Mutating a helical minibinder against lymphocyte antigen 75

A tryptophan sits midway along a loop of the target, with leucines on one side and two prolines and an aspartate on the other. The target is the C-type lectin domain of human lymphocyte antigen 75, and an 80-residue minibinder meets this loop with its second and third helices. Every structure and binding effect described here is computed, and none is measured.

Target sequence: QFGSCYQFNTQTALSWKEAYVSCQNQGADLLSINSAAELTYLKEKEGIAKIFWIGLNQLYSARGWEWSDHKPLNFLNWDPDRPSAPTIGGSSCARMDAESGLWQSFSCEAQLPYVCR

Starting binder: SNEKIRELLEELDDVMDQMYYTKSDEEFERLYKRAKELFKEIQQEMAKEFRKGRGSYKLMDWFMALLEKHWVVMQAYANQ

The two are predicted to dock like this:
């Protein structure tokens, strides 16, 4: 039971902050991923964008990474083989690759599709 | 525990140093496999500590730096 009200915004690319506001305006939050089972479910969804924003960010906390819906960091899936760091010191937001399910740090200003829940 | 996470990070860093300097494709593959196992285990252990309210952002920062180092090592290998 992962909450069947995912909104897959594949037709619109927004910066992370704009995506956050868009989800809030719809009464939702940018996606948080809280278990391996939920990750597997998302990887199997058809129609999901190949790369998209998730709610993990460093924009609003001096302590570090947090989900924008404030759920605990009880599941982590960072990608060791992709450019999560070398080209962008200070990237503060996370995107997910739908095929691998892995997360990468990326510039929050980049415009990407996004998922609300 | 955070002490276990620290030990795993130290091992990961050492494994990547070995990957960087080895000239053997066979040894590189073995080390790469070990690095991947360590990346997975570290993330699982960190998630456990955050669930318990004892997560360390300092260790997370170190982990993120090792992700960057891993990318550099992989690029160096691909170019040779």
């Amino acid at each position: 039971q992962f909450g069947s009200c995912y909104q897959f915004n594949t037709q619109t690319a927004l910066s992370w902050k704009e995506a956050y506001v868009s989800c809030q305006n719809q009464g939702a939050d940018l996606l948080s991923i809280n278990s391996a089972a939920e990750l597997t479910y998302l990887k199997e969804k058809e129609g999901i964008a190949k790369i998209f924003w998730i709610g993990l960010n460093q924009l609003y906390s001096a302590r570090g990474w947090e989900w924008s819906d404030h759920k605990p960091l009880n599941f982590l899936n960072w990608d060791p083989d992709r450019p999560s760091a070398p080209t962008i010191g200070g990237s503060s937001c996370a995107r997910m690759d739908a095929e691998s399910g892995l997360w990468q740090s990326f510039s929050c200003e980049a415009q990407l599709p996004y998922v609300c829940r | 525990s955070n002490e276990k996470i620290r030990e795993l990070l130290e091992e990961l860093d050492d494994v990547m140093d070995q990957m960087y300097y080895t000239k053997s494709d066979e040894e590189f593959e073995r080390l790469y496999k070990r690095a991947k196992e360590l990346f997975k285990e570290i993330q699982q252990e960190m998630a456990k500590e955050f669930r318990k309210g004892r997560g360390s952002y300092k260790l997370m920062d170190w982990f993120m730096a090792l992700l960057e180092k891993h990318w550099v090592v992989m690029q160096a290998y691909a170019n040779q």

Each candidate is made from the best design so far, called the incumbent, and compared with it. Mutations always refer to the binder.

Candidate 1 is W71G, in helix 3, where the binder's Trp71 lies against target Asp81, Arg82 and Pro83. All told, the variant is predicted to bind more strongly, and it becomes the incumbent. Gly71 only grazes Pro83. The bulky indole may have crowded this partly charged stretch of loop, costing more than its contacts returned.

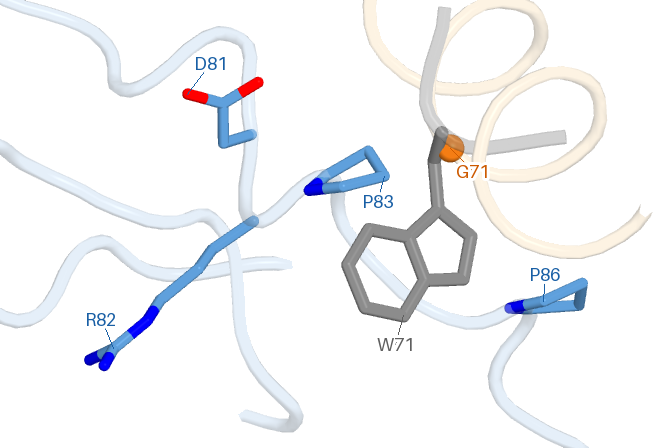
W71G beside target Asp81, Arg82, Pro83 and Pro86, with the old side chain gray, the new residue orange and the target's residues blue. Dashes in these pictures mark polar contacts in a single prediction; the description keeps to bonds found in a majority of the models.

Candidate 2 is F28Y/K58E/M60L. Binder Phe28 in helix 2 and Lys58 in helix 3 make no lasting target contact, while Met60 rests on target Trp65, Leu76 and Trp78. This variant is predicted to bind far more tightly than the incumbent, and all three mutations carry forward. Tyr28 and Glu58 stay off the target, Leu60 just brushes Trp65 and Leu73, and binder Met74 now meets Asp81. A shorter side chain at 60 might let the helix settle better, but no single mutation can be credited.

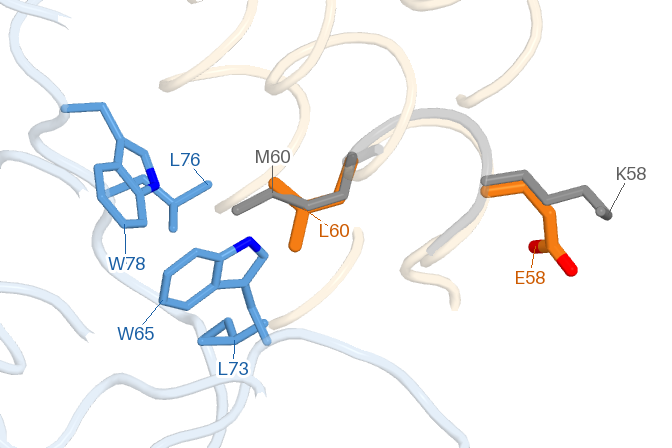
M60L and K58E, with target Trp65, Leu73, Leu76 and Trp78.

Candidate 3 is Q43E/M46V/M74N. In helix 2, Gln43 lies along target Leu76, Asn77 and Trp78, hydrogen bonding to the backbone of the latter two, and Met46 touches Leu76. Binder Met74 contacts Asp81. Together the mutations give a severely compromised predicted affinity. The binder has no reliable placement, so new contacts cannot be read. Glutamate lacks glutamine's hydrogen bond donor, a plausible cause, though shortening the two methionines may also matter.

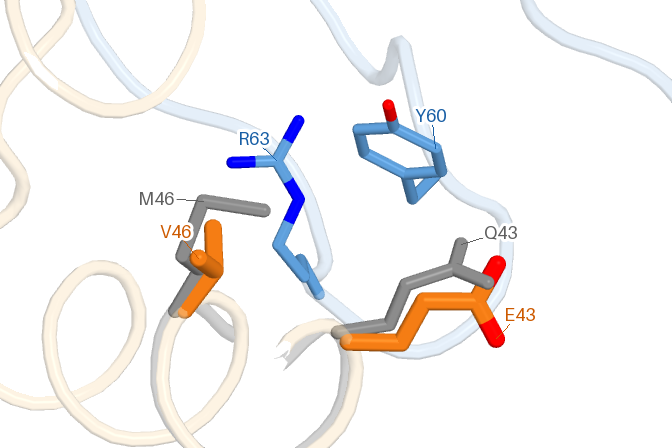
Q43E and M46V, with the old binder overlaid on the new pose and target Tyr60 and Arg63 drawn.

Candidate 4 is D61G, at a helix 3 aspartate with no persistent target contact. The variant behaves in the prediction as a much poorer binder, and its position on the target is uncertain. Contacts do not explain this; glycine may loosen the middle of the helix.

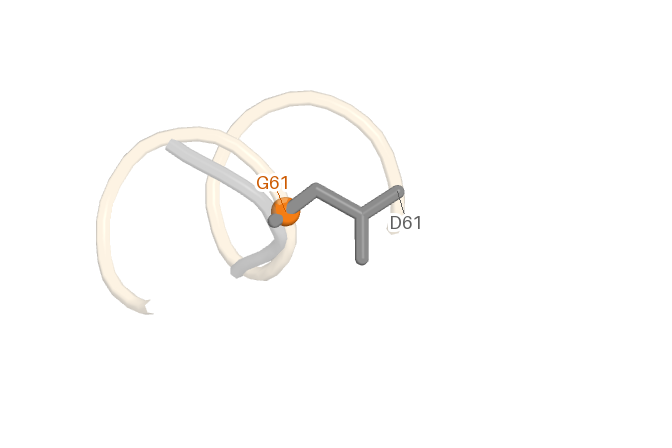
D61G, with the old binder overlaid on the new pose and no target residue near enough to draw.

Candidate 5, D61Q, replaces the same noncontacting aspartate with a neutral amide. The computed effect on binding is probably detrimental. Gln61 makes no lasting contact either. Since glutamine suits helices, the aspartate's charge may contribute something of its own.

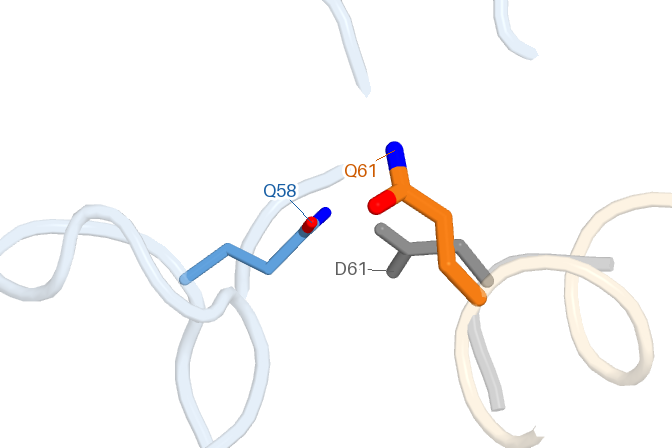
D61Q, with target Gln58.

Candidate 6 is M16I/W62F, in helices 1 and 3, and neither original residue engages the target. Should the binder carry both, its affinity is expected to hold roughly steady, so the incumbent stays. The replacements also remain off the target. Binder Leu67 gains contact with target Pro83 while Lys36 stops resting on Pro80 and Asp81, shifts that may offset each other.

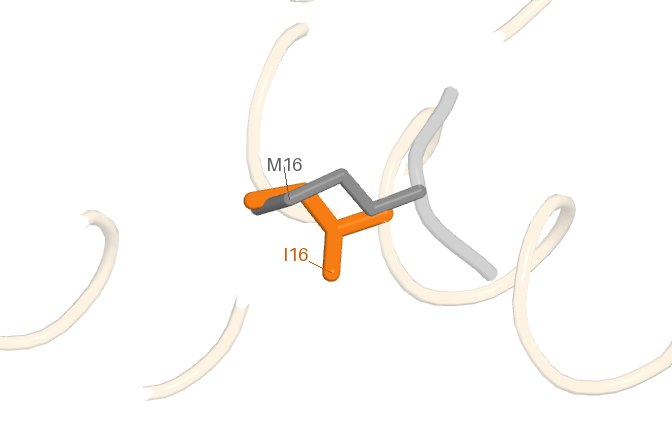
M16I, with no target residue close enough to show.

Candidate 7 is Y57Q/L60V, in helix 3. Binder Tyr57 leans on target Arg63 and Leu73, and Leu60 lightly touches Trp65 and Leu73. On balance, the modelled variant probably binds more weakly. Gln57 hydrogen bonds to the backbone of Trp65, and Val60 sits against that residue. These gains may not repay the loss of the ring's contacts.

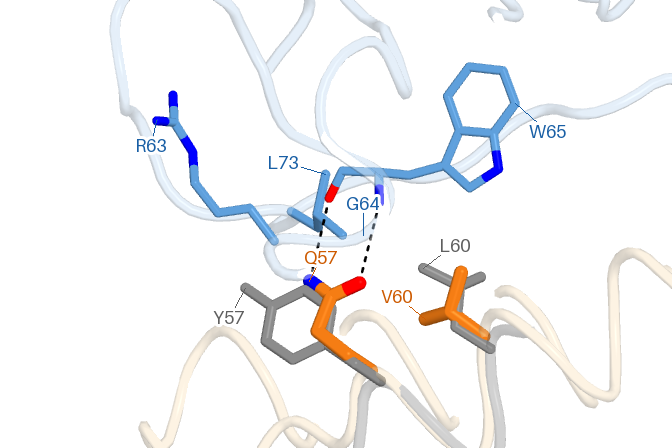
Y57Q and L60V, with target Arg63, Gly64, Trp65 and Leu73.

Candidate 8 is R51T/E68Y/H70R. Arg51 in helix 2 and His70 in helix 3 touch target Asn74 and Pro80 respectively, each hydrogen bonding to the backbone, while Glu68 skims Pro83, Ser84 and Pro86. The variant is predicted to bind far less tightly than the incumbent. No dependable arrangement emerges. Disturbing backbone hydrogen bonds at two separate points on the loop is a likely reason, although the mutations are not tested separately.

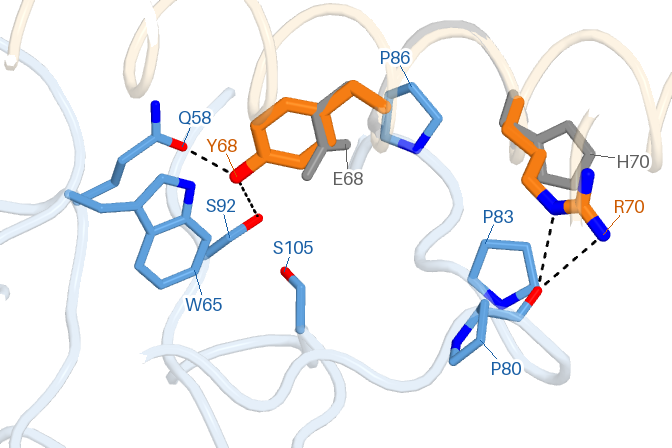
E68Y and H70R, with the old binder overlaid on the new pose and target residues including Trp65, Pro80, Pro83 and Pro86.

Candidate 9 is Y57H/E68V, replacing the tyrosine on target Arg63 and Leu73 and the glutamate that skims the loop around Ser84. Introduced into the binder, the pair leaves predicted affinity about the same and is not kept. His57 grazes target Arg63, Gly64, Trp65 and Leu73, Val68 has no regular partner, and binder Leu60 settles onto Trp65. That firmer contact may compensate for the lighter ones.

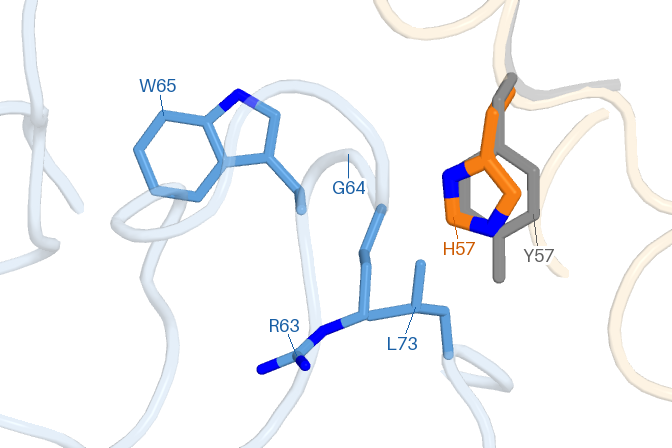
Y57H, with target Arg63, Gly64, Trp65 and Leu73.

Candidate 10 is F39Y/Y57W/M74A. Phe39 in helix 2 covers target Pro80, Tyr57 meets Arg63 and Leu73, and Met74 meets Asp81. The variant is modelled as a badly compromised binder, without a trustworthy docking position. An added hydroxyl near the proline, a larger ring at 57 or the truncated methionine could each be responsible.

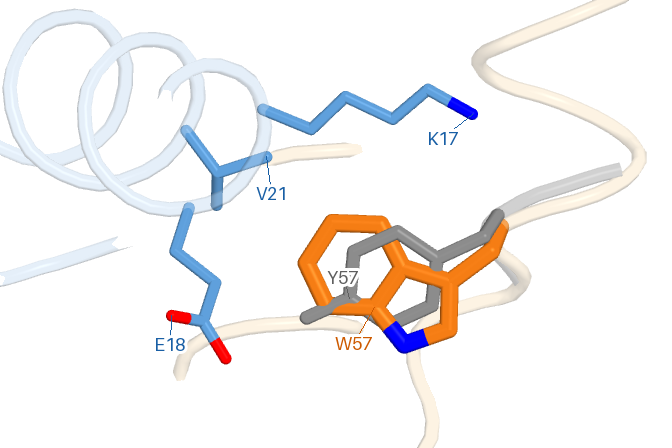
Y57W, with the old binder overlaid on the new pose and target Lys17, Glu18 and Val21 drawn.

Candidate 11 is M64Y/M74K, in helix 3. Binder Met64 nestles against target Trp65 and Trp78, and Met74 against Asp81. The predicted effect on binding is strongly detrimental, and the new contacts are too uncertain to read. A rigid tyrosine may not fit the two indoles as flexible methionine does. However, all three candidates that replace Met74 fare much worse, so its loss is also suspect.

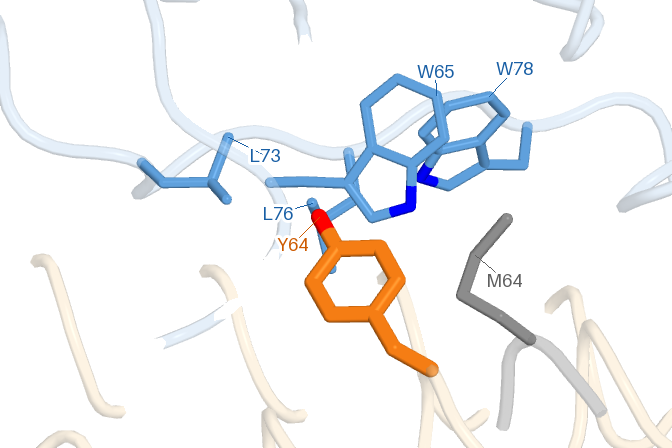
M64Y, with target Trp65, Leu73, Leu76 and Trp78.

Candidate 12 is E68I, at the glutamate in glancing contact with target Pro83, Ser84 and Pro86. With this mutation, affinity is expected to stay about level, and the incumbent remains. Ile68 rests on Pro86, and binder Tyr57 gains a hydrogen bond to Arg63. Position 68 seems peripheral enough that extra contact there matters little.

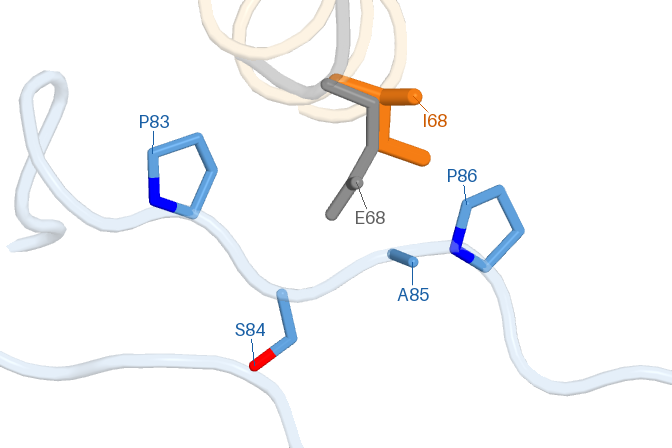
E68I, with target Pro83, Ser84, Ala85 and Pro86.

Candidate 13 is H70W, at the histidine that touches target Pro80 and hydrogen bonds to its backbone. All told, the variant is predicted to bind far more weakly. It finds no convincing position on the target. Tryptophan probably cannot reproduce the histidine's compact hydrogen bond geometry, a reading consistent with the arginine in candidate 8.

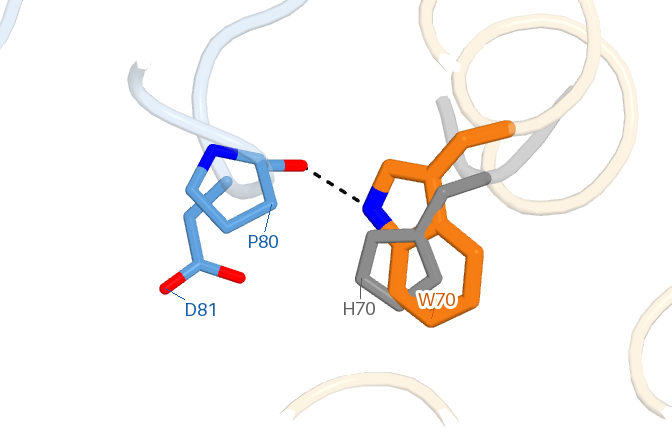
H70W, with target Pro80 and Asp81.

Candidate 14 is M16I/V72A, in helices 1 and 3, at two residues without sustained target contact. This variant is predicted to bind more tightly than the incumbent and replaces it. Neither new residue engages the target, and binder Lys36 loses its contact with Pro80, so contacts do not explain the gain. M16I also appears in the neutral candidate 6, which hints at V72A or the combination without isolating either.

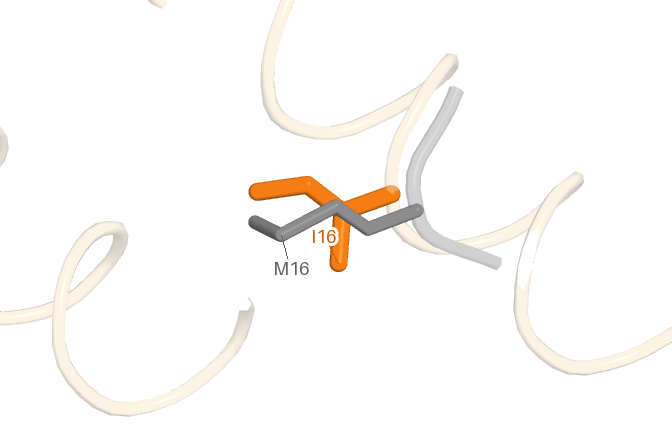
M16I, with no target residue within drawing range.

The best design overall is candidate 14, which carries M16I/F28Y/K58E/M60L/W71G/V72A. It is predicted to bind far better than the start, and its interface is modelled with confidence.

Final binder: SNEKIRELLEELDDVIDQMYYTKSDEEYERLYKRAKELFKEIQQEMAKEFRKGRGSYELLDWFMALLEKHGAVMQAYANQ

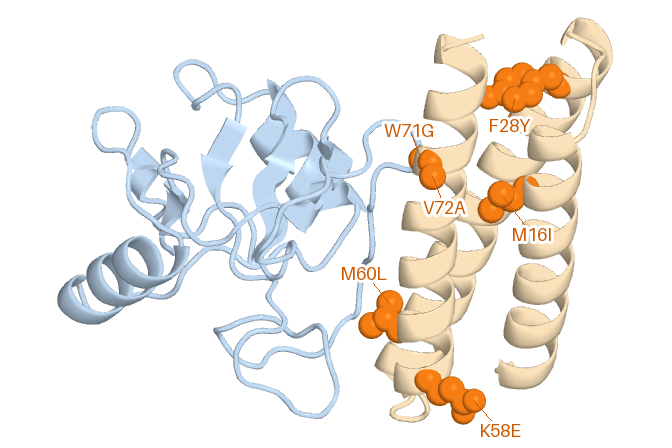
The final complex, with the target pale blue, the binder pale orange and side chains that differ from the start as orange spheres.

The predictions favor a binder that covers the target's nonpolar loop residues with hydrophobic side chains: Met64 on Trp65 and Trp78, Phe63 and Leu67 on Trp78, Phe39 and Leu67 on Pro80, Met46 on Leu76, and Phe50 on Leu73. Around these, they favor polar groups that reach the target backbone, namely Gln43, Arg51 and His70, of which only His70 is tested alone. Target Asp81 takes a hydrogen bond from Tyr32, a salt bridge from Lys36 and contact from Met74. An aromatic ring at binder position 57 appears to suit Arg63, and position 68 tolerates branched hydrophobic residues.

The predictions also favor glycine over tryptophan at binder position 71, and keeping Asp61 despite its lack of contacts. They argue against glycine at 61 and tryptophan at 70. Less certainly, since these mutations come in groups, they argue against a negative charge at 43, tyrosine at 39 or 64, and replacing Met74.